# Mutational analysis of a nanobody against a halobacterial output domain protein

The target is a halobacterial output domain-containing protein from Halopelagius.

Target sequence: MGNGVAVNESNDHAMVEFDPGDPESIVAGIVDAVSAVAEIDPVEMEPLYRTVDPDALSGVLRPPNAGRPRQGDIRVSFEMLGLEVTVWSYGRVHVSE

Starting nanobody sequence: ELQLVESGGGLVQAGGSLTVSCAASGFTVSRVAVGWSRQAPGKERELVAMILTYNIKLYADTVEGRFTISRDNAKNTLYLQMNSLKPEDTAMYYCVAYVSYRDDDPYDENWYWGQGTQVTVSG

Predicted structure:
Amino acid sequence: MGNGVAVNESNDHAMVEFDPGDPESIVAGIVDAVSAVAEIDPVEMEPLYRTVDPDALSGVLRPPNAGRPRQGDIRVSFEMLGLEVTVWSYGRVHVSE
Amino acid sequence: ELQLVESGGGLVQAGGSLTVSCAASGFTVSRVAVGWSRQAPGKERELVAMILTYNIKLYADTVEGRFTISRDNAKNTLYLQMNSLKPEDTAMYYCVAYVSYRDDDPYDENWYWGQGTQVTVSG
């Protein structure tokens, strides 16, 4: 999942899909989307935990039962490297300037 | 030991505003993910809003732009400001906390719930 996810982006935004049932997928999706817009190598970026607690984020966005989506879609928005990041519980990350 | 006690529910007219509160004990609200879930009659419970560390906030799409979550760390208290209320917002509102244990099952033992406070929106 992680770095192999197809990324749709332009110079000013990116969209990455992730598997909401896989905690590592959400982290990789955020990093991939942010690195694409910021044009920074992921290895040169600050770790995600300096911006958001990845365990809490994964746990809150994870489906309440294995294999079943949470009732109602939820989203979280935050800023990273001056970029607006939005993550949806159904498995989408969008990053924009 | 660990308790979440909601208050501030009531009857409000459609288009009105209401704030519900949650007093936490046994949790430090700045160190865990805290928020609100709701259950309308005949419906499943749904997560409404959460606030994480670093003041990262998340909202259900159905309340985005109308509800604001906040916390007062000095009082160890969580708030939900609800504006532009609709009849479909009528529900029992529960304060919730998610605590991530490194070795525990993340689905069962990590969520704590209060008793709830009723919000009724007449329209």
């Amino acid at each position: 999942m992680g770095n192999g996810v197809a990324v749709n982006e332009s110079n000013d935004h990116a969209m990455v899909e992730f598997d909401p049932g896989d905690p590592e997928s959400i982290v990789a999706g955020i990093v991939d989307a942010v690195s694409a817009v910021a044009e920074i190598d992921p290895v040169e970026m600050e770790p995600l935990y300096r911006t958001v607690d990845p365990d809490a984020l994964s746990g809150v966005l994870r489906p309440p039962n294995a294999g079943r989506p949470r009732q109602g879609d939820i989203r979280v928005s935050f800023e990273m490297l001056g970029l607006e990041v939005t993550v949806w519980s159904y498995g989408r990350v969008h990053v924009s300037e | 030991e660990l308790q979440l006690v909601e208050s501030g529910g009531g009857l409000v007219q459609a288009g009105g505003s209401l704030t519900v509160s949650c007093a936490a004990s046994g949790f430090t609200v700045s160190r865990v993910a805290v928020g609100w879930s709701r259950q309308a009659p005949g419906k499943e419970r749904e997560l409404v809003a959460m606030i994480l560390t670093y003041n990262i906030k998340l909202y259900a799409d159905t309340v985005e732009g109308r509800f604001t979550i906040s916390r007062d760390n000095a009082k160890n208290t969580l708030y939900l400001q609800m504006n532009s209320l609709k009849p479909e917002d009528t529900a029992m509102y529960y304060c919730v906390a998610y605590v991530s244990y490194r070795d525990d099952d993340p689905y069962d033992e990590n969520w704590y719930w209060g008793q709830g406070t009723q919000v009724t929106v007449s329209g």

All structures and outcomes described here are computational predictions, and none has been tested experimentally.

## 1. Leu52Trp/Pro106Tyr/Tyr107Trp

Leu52Trp/Pro106Tyr/Tyr107Trp (numbered sequentially along the nanobody) is predicted to be strongly deleterious relative to the starting design, the first template. In the template, CDR2 Leu52 rests against target Leu57, while CDR3 Tyr107 lies against target Arg62, which binder Pro106 only grazes. The variant cannot be placed reliably, so its contacts are unknown. Three larger aromatic side chains may crowd the interface, and none is kept.

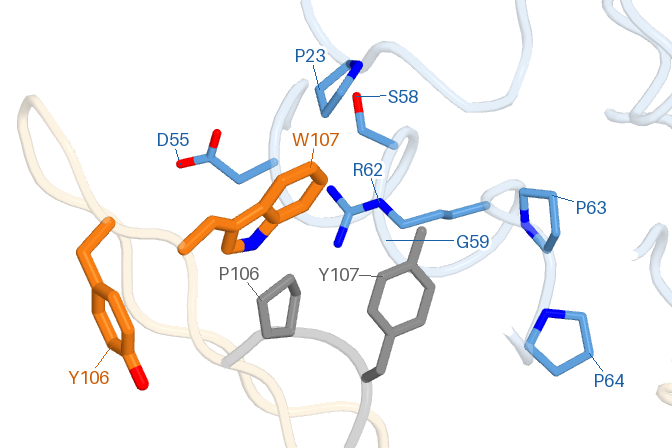
Tyr107Trp and Pro106Tyr overlaid on the template pose near target Asp55, Gly59 and Arg62, with old side chains gray, new ones orange and target residues blue. Here and below, any dashes link polar atoms that lie close in one sampled model; the text follows the consensus of the predictions, so the two can differ.

## 2. Thr53Pro/Tyr54Leu/Tyr98Trp

The calculation favors Thr53Pro/Tyr54Leu/Tyr98Trp, which becomes the template. Binder Thr53 scarcely reaches target Asp53, whereas proline meets both target Asp53 and Ala56 and may stiffen CDR2. Binder Leu54 keeps the contacts with target Thr51 and Val52 but gives up the tyrosine's hydrogen bond to the target Tyr49 backbone. Binder Trp98 exchanges target Val60 for Asp55, and a salt bridge forms between binder Glu109 and target Arg68. No single mutation can be credited.

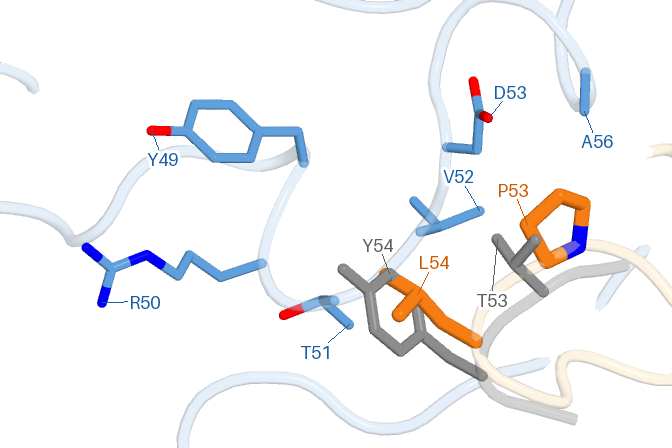
Tyr54Leu and Thr53Pro beside target Tyr49, Thr51, Val52, Asp53 and Ala56.

## 3. Val29Ala/Trp98Tyr

With Val29Ala/Trp98Tyr the nanobody is more likely to bind, by the model. The restored Tyr98 lies against target Gly59 and Val60, while CDR1 position 29 has no persistent contact in either form. Relative to the template, binder Tyr59 and Asp61 gain backbone hydrogen bonds with target Arg75 and Asp73, as framework hydrogen bonds to target Pro69 and Gln71 disappear. The smaller ring may let the nanobody settle along the target strand, although its effect is not isolated. The new template carries Val29Ala/Thr53Pro/Tyr54Leu.

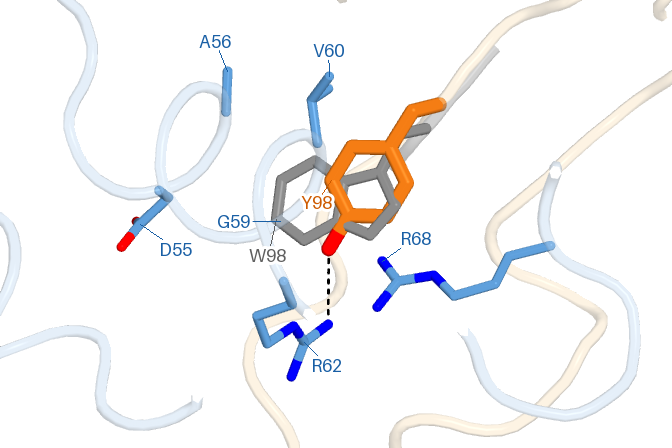
Trp98Tyr among target Asp55, Ala56, Gly59, Val60 and Arg62.

## 4. Ala33Val/Tyr59Trp

Ala33Val/Tyr59Trp is expected to give a weaker binder and is discarded. Binder Trp59 preserves the hydrogen bond with target Arg75, which uses only backbone atoms. In CDR1, Ala33 brushes target Val60, whereas valine contacts target Ala56. Although binder Arg31 gains a salt bridge with target Asp55, binder Met50 and Tyr98 both leave target Val60, suggesting that the added bulk shifts the fit against this helix.

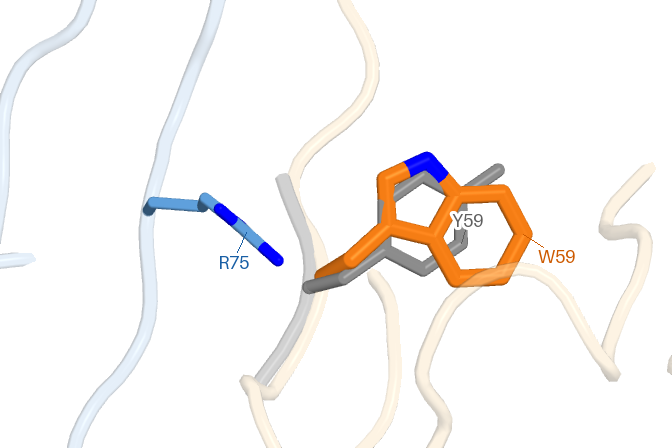
Tyr59Trp next to target Arg75.

## 5. Leu54Glu/Lys57Pro/Trp111Lys

Leu54Glu/Lys57Pro/Trp111Lys is far inferior by the score, leaving the template unchanged. No dependable complex emerges, so only the old contacts offer clues. Charged residues replace binder Leu54, which covers target Thr51 and Val52, and binder Trp111, which spans target Val60, Arg68 and Pro69. Binder Lys57 only skims target Val76 and Ser77, but proline lacks an amide hydrogen and may pair poorly with that strand.

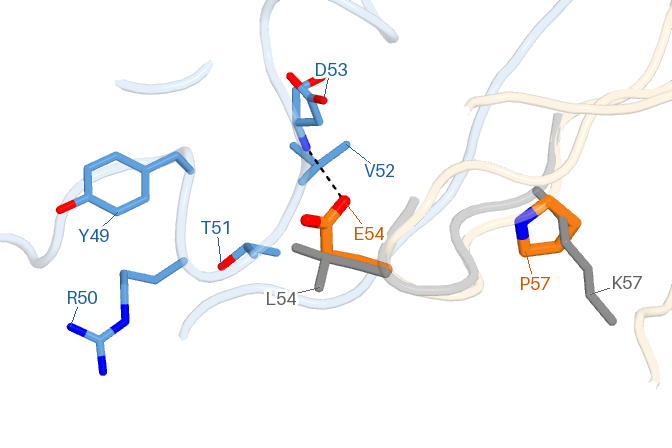
Leu54Glu and Lys57Pro with target residues Tyr49 to Asp53.

## 6. Leu54Asn/Asp108Arg

The calculation disfavors Leu54Asn/Asp108Arg, and the template stands. Binder Asn54 retains target Val52 and hydrogen bonds to the target Asp53 backbone, but loses target Thr51. In CDR3, Asp108 sits against target Ala66 and Gly67, whereas arginine finds no lasting partner. The new hydrogen bond apparently does not make up for the other changes, perhaps because a polar amide must shed water to form it.

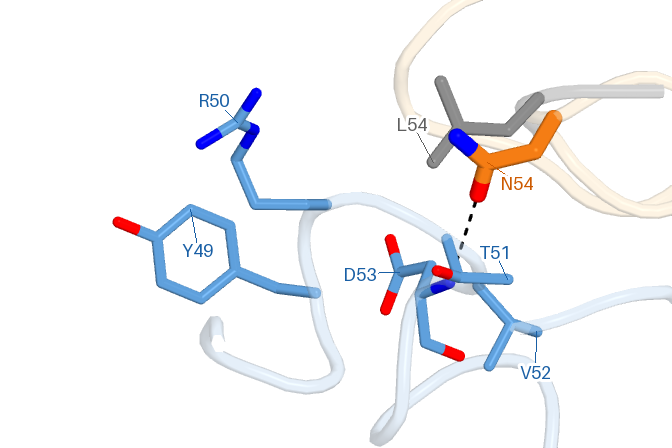
Leu54Asn near target Thr51, Val52 and Asp53.

## 7. Ile56Val/Ser100Val/Glu109Asp

Ile56Val/Ser100Val/Glu109Asp is predicted to be neutral and is not carried forward. Though one carbon smaller, binder Val56 still reaches target Val52 and Phe78. Binder Val100 turns a glancing contact with target Asp55 into packing against that residue and target Ala56, while neither acid at binder position 109 engages the target steadily. The hydrophobic patch seems to accept either branched side chain, and the added contacts bring no net gain.

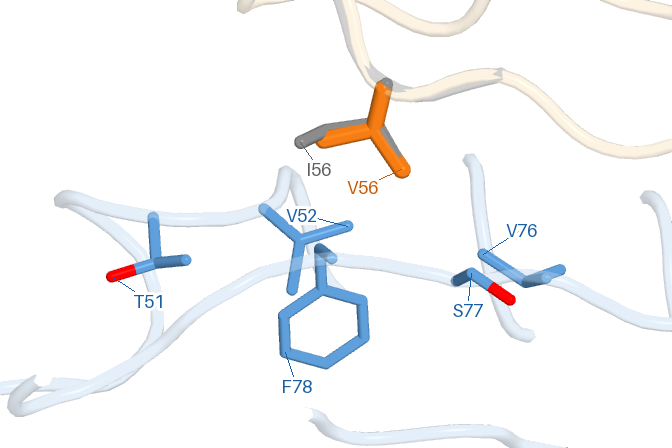
Ile56Val facing target Val52, Val76 and Phe78.

## 8. Leu54Ile/Asp108Tyr

By the model, Leu54Ile/Asp108Tyr makes binding much less likely, and the template is retained. Binder Ile54 touches target Thr51 and Val52 just as leucine does, while binder Tyr108 loses the aspartate's contacts with target Ala66 and Gly67. Branching close to the backbone could strain CDR2, but the contacts do not account for so large a drop.

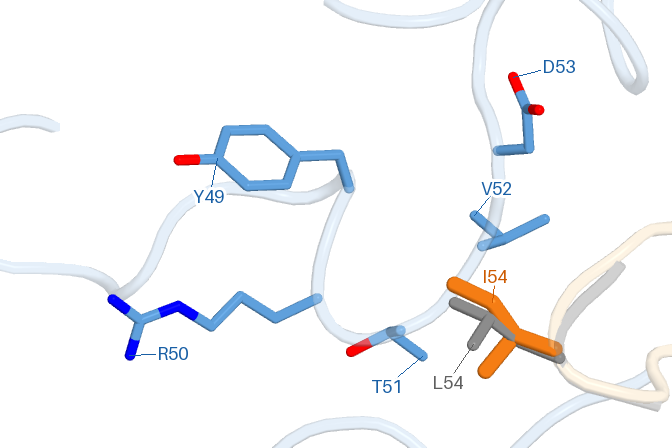
Leu54Ile alongside target residues Tyr49 to Asp53.

## 9. Leu52Phe/Leu58Ile/Asp108Glu

Leu52Phe/Leu58Ile/Asp108Glu is strongly disfavored by the calculation and is dropped. Binder Phe52 adds target Val60 to the leucine's contacts with target Ala56 and Leu57, but binder Ile58 and Met50 both lose that valine. The backbone hydrogen bond between binder Tyr59 and target Arg75 also breaks. Binder Glu108 trades target Ala66 and Gly67 for a hydrogen bond from its backbone to target Arg62. Reshaping the hydrophobic center may pull the neighboring strands out of alignment.

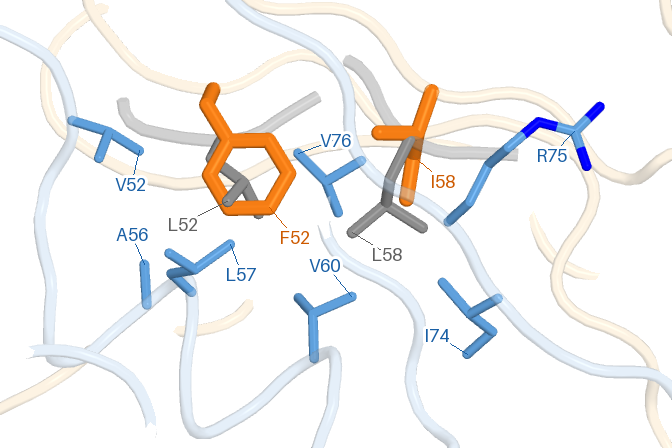
Leu52Phe and Leu58Ile with target Ala56, Leu57, Val60 and Val76.

## 10. Pro106Gln/Trp111Val

A much weaker binder is expected from Pro106Gln/Trp111Val, so neither mutation is kept. The indole of binder Trp111 covers target Val60, Arg68 and Pro69, whereas valine only grazes target Gly67 and Arg68. Binder Met50 also loses target Val60, and a new salt bridge from binder Glu109 to target Arg68 does not compensate. Since binder Pro106 has only faint contacts to lose, removal of the broad ring is the likelier cause.

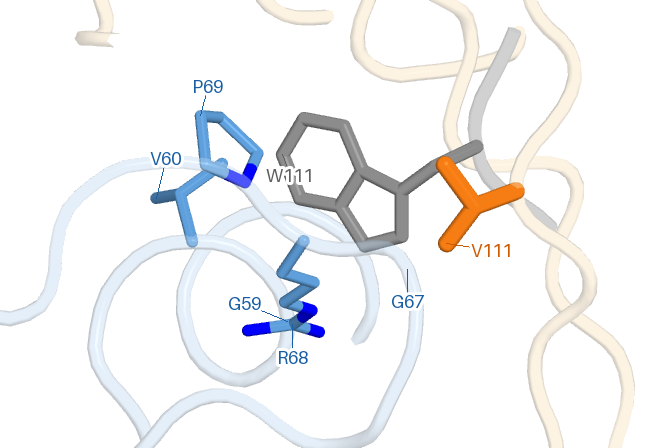
Trp111Val near target Val60, Gly67, Arg68 and Pro69.

## 11. Leu52Ile/Pro53Glu/Leu58Val

Leu52Ile/Pro53Glu/Leu58Val is predicted to be highly deleterious and is set aside. Both aliphatic replacements extend their contacts, binder Ile52 to target Val60 and binder Val58 to target Ile74. However, binder Glu53 puts a negative charge beside target Asp53, where the template has proline, and binder Leu54 loses target Val52. Charge repulsion and a looser loop plausibly contribute, and touching more residues need not mean fitting them better.

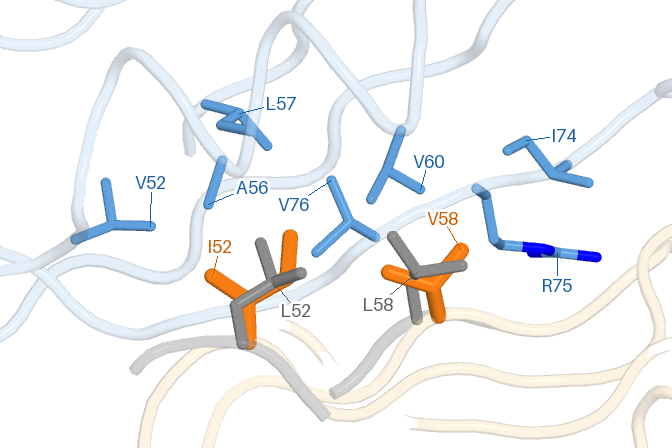
Leu52Ile and Leu58Val among target Ala56, Leu57, Val60, Ile74 and Val76.

## 12. Leu54Lys/Ser100Ile/Asp108Ser

By the score, Leu54Lys/Ser100Ile/Asp108Ser is comparable to the template, which stays in place. Binder Lys54 lies against target Arg50 instead of Thr51 and Val52, and binder Ser108 leaves target Ala66 and Gly67. Meanwhile, binder Ile100 reaches beyond serine to rest on target Asp55 and Ala56, and binder Arg31 forms salt bridges with target Asp53 and Asp55. Gains at this acidic patch may offset the lost packing.

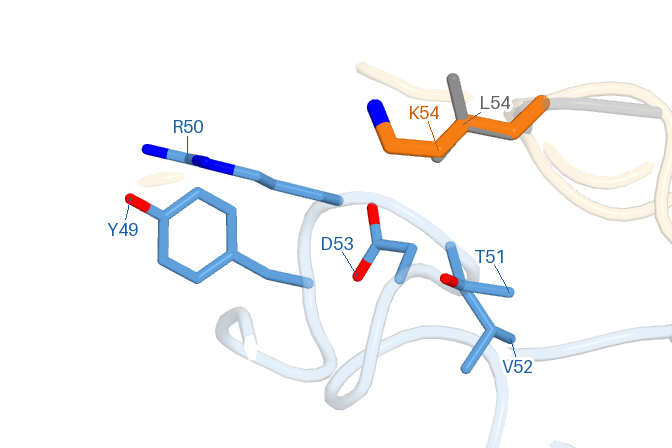
Leu54Lys beside target Arg50, Thr51 and Val52.

## 13. Pro53Glu/Tyr59Phe

The Pro53Glu/Tyr59Phe variant is less likely to bind, by the model, and is not adopted. Binder Phe59 maintains the backbone bond with target Arg75. Binder Glu53 again approaches the like charge of target Asp53, while binder Leu54 and Ile56 lose target Val52 and Phe78, respectively. Together with step 11, this suggests that an acid here unsettles CDR2, although the mutation is never tested alone.

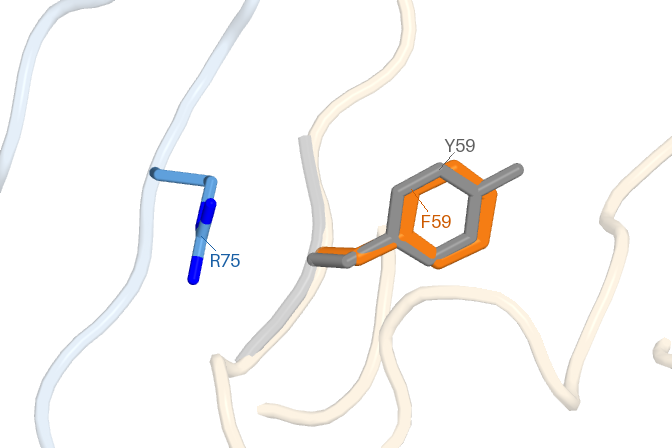
Tyr59Phe next to target Arg75.

## 14. Leu54Asn/Pro106Tyr/Asp108Ser

Leu54Asn/Pro106Tyr/Asp108Ser is inferior by the score and leaves the template as it is. Binder Asn54 hydrogen bonds to the target Asp53 backbone, this time keeping both target Thr51 and Val52. Neither new CDR3 residue holds a contact, so packing against target Ala66 and Gly67 is lost, though binder Glu109 gains a salt bridge with target Arg62. As in step 6, extra polar bonds bring no net benefit, and the contacts give no clear reason.

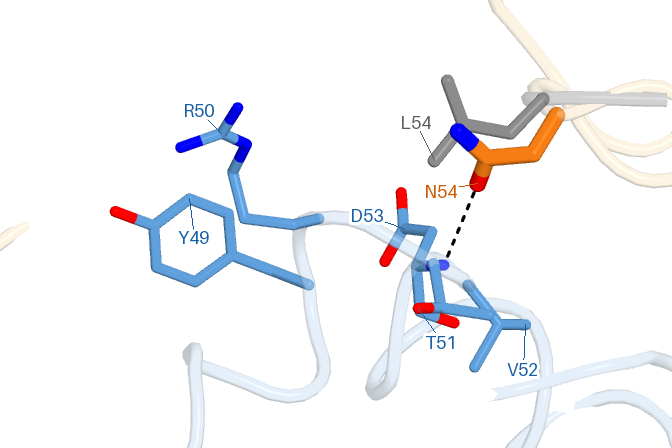
Leu54Asn with target residues Tyr49 to Asp53.

## 15. Met50Trp/Lys57Arg

The calculation heavily disfavors Met50Trp/Lys57Arg, and both mutations are discarded. Binder Arg57, like lysine, only skims target Val76 and Ser77. Binder Trp50 keeps the methionine's contact with target Val60, but binder Tyr98 and Trp111 both lose theirs. A rigid indole in place of a flexible chain probably displaces its neighbors from the valine they share.

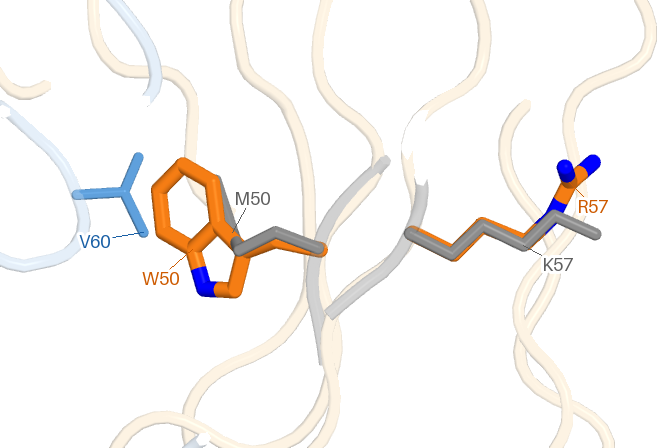
Met50Trp and Lys57Arg with target Val60.

## 16. Leu58Phe/Trp111Leu

Leu58Phe/Trp111Leu is expected to yield a far weaker binder, and the template is unchanged. The variant has no trustworthy pose from which to read contacts. Binder Leu58 fits against target Val60 and Val76, where a phenyl ring may be too large, and leucine probably cannot span target Val60, Arg68 and Pro69 as binder Trp111 does. Either change could be responsible.

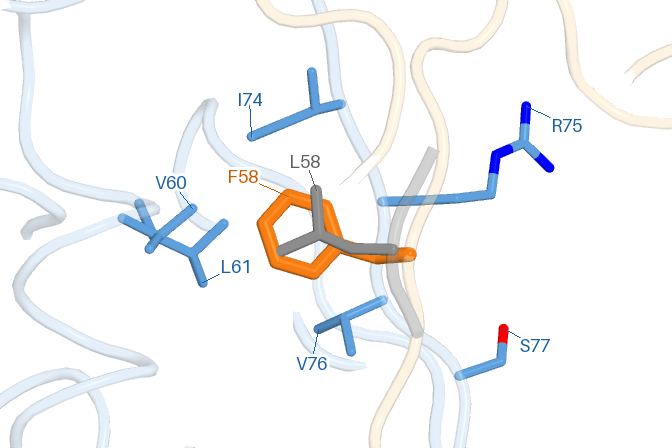
Leu58Phe overlaid on the template pose near target Val60, Leu61, Ile74 and Val76.

## 17. Leu58Ala/Glu109Asp

Leu58Ala/Glu109Asp is predicted to be beneficial and becomes the template. Binder Ala58 contacts target Ile74 and Val76 rather than Val60 and Val76, and binder Lys57 gains a backbone hydrogen bond with target Ser77. The small methyl group may let the strands close up, outweighing lost contacts such as binder Leu54 with target Val52 and binder Tyr98 with target Val60. Binder position 109 remains without a steady partner, and Glu109Asp also appears in neutral step 7, so alanine is the probable but unproven source of the gain.

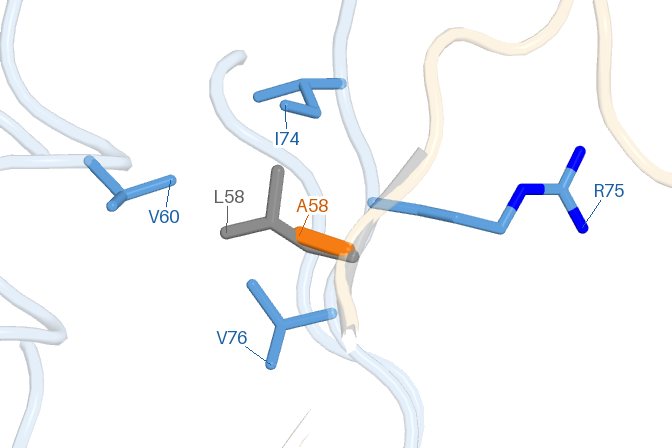
Leu58Ala facing target Val60, Ile74, Arg75 and Val76.

## 18. Pro106Ala/Asp109Pro

Pro106Ala/Asp109Pro leaves the nanobody about as likely to bind, by the model, and the template is kept. Neither CDR3 position makes a persistent target contact before or after mutation, which is consistent with this part of the loop tolerating a relocated proline.

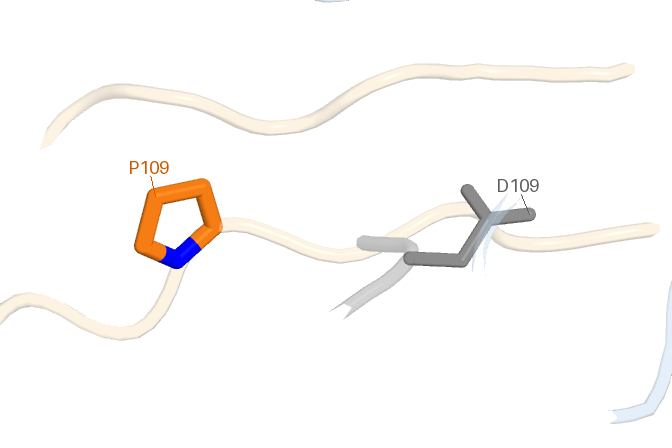
Asp109Pro, with the template overlaid on the variant pose and no target residue near enough to draw.

## The final design and what the target wants

The best design is the template from step 17, which carries Val29Ala/Thr53Pro/Tyr54Leu/Leu58Ala/Glu109Asp. It is far superior to the starting nanobody by the score, and its interface is predicted with confidence.

Final nanobody sequence: ELQLVESGGGLVQAGGSLTVSCAASGFTASRVAVGWSRQAPGKERELVAMILPLNIKAYADTVEGRFTISRDNAKNTLYLQMNSLKPEDTAMYYCVAYVSYRDDDPYDDNWYWGQGTQVTVSG

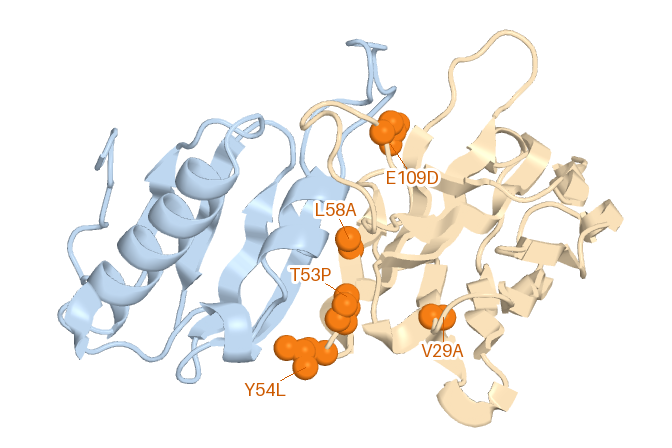
The final complex, with the target pale blue, the nanobody pale orange and the side chains that differ from the start as orange spheres.

The predictions favor a binder that pairs with the target's strand and covers the adjacent helix. Binder Lys57, Tyr59 and Asp61 form backbone hydrogen bonds with target Ser77, Arg75 and Asp73, respectively, and binder Asp61 adds a salt bridge to target Arg75. A small residue at binder position 58 appears to suit this pairing, whereas variants containing valine, isoleucine or phenylalanine there fare poorly.

Around the helix, the preference is for moderately sized hydrophobic side chains: binder Met50 and Leu52 near target Val60, binder Leu54 on target Thr51, and isoleucine or valine at binder position 56 against target Val52 and Phe78. Binder Pro53 offers an uncharged surface to target Asp53, and binder Tyr98 lies over target Gly59 while hydrogen bonding to target Arg62. Binder Trp111 also seems worth keeping: it is not among the final design's main contacts, but every variant replacing it is strongly disfavored.

The predictions argue against aromatic bulk at binder positions 50 and 52, an acid at position 53, and asparagine, glutamate or isoleucine at position 54. Because every step combines mutations, these preferences are inferences. Taken together, they favor preserving close strand pairing and an uncrowded hydrophobic center over simply adding contacts.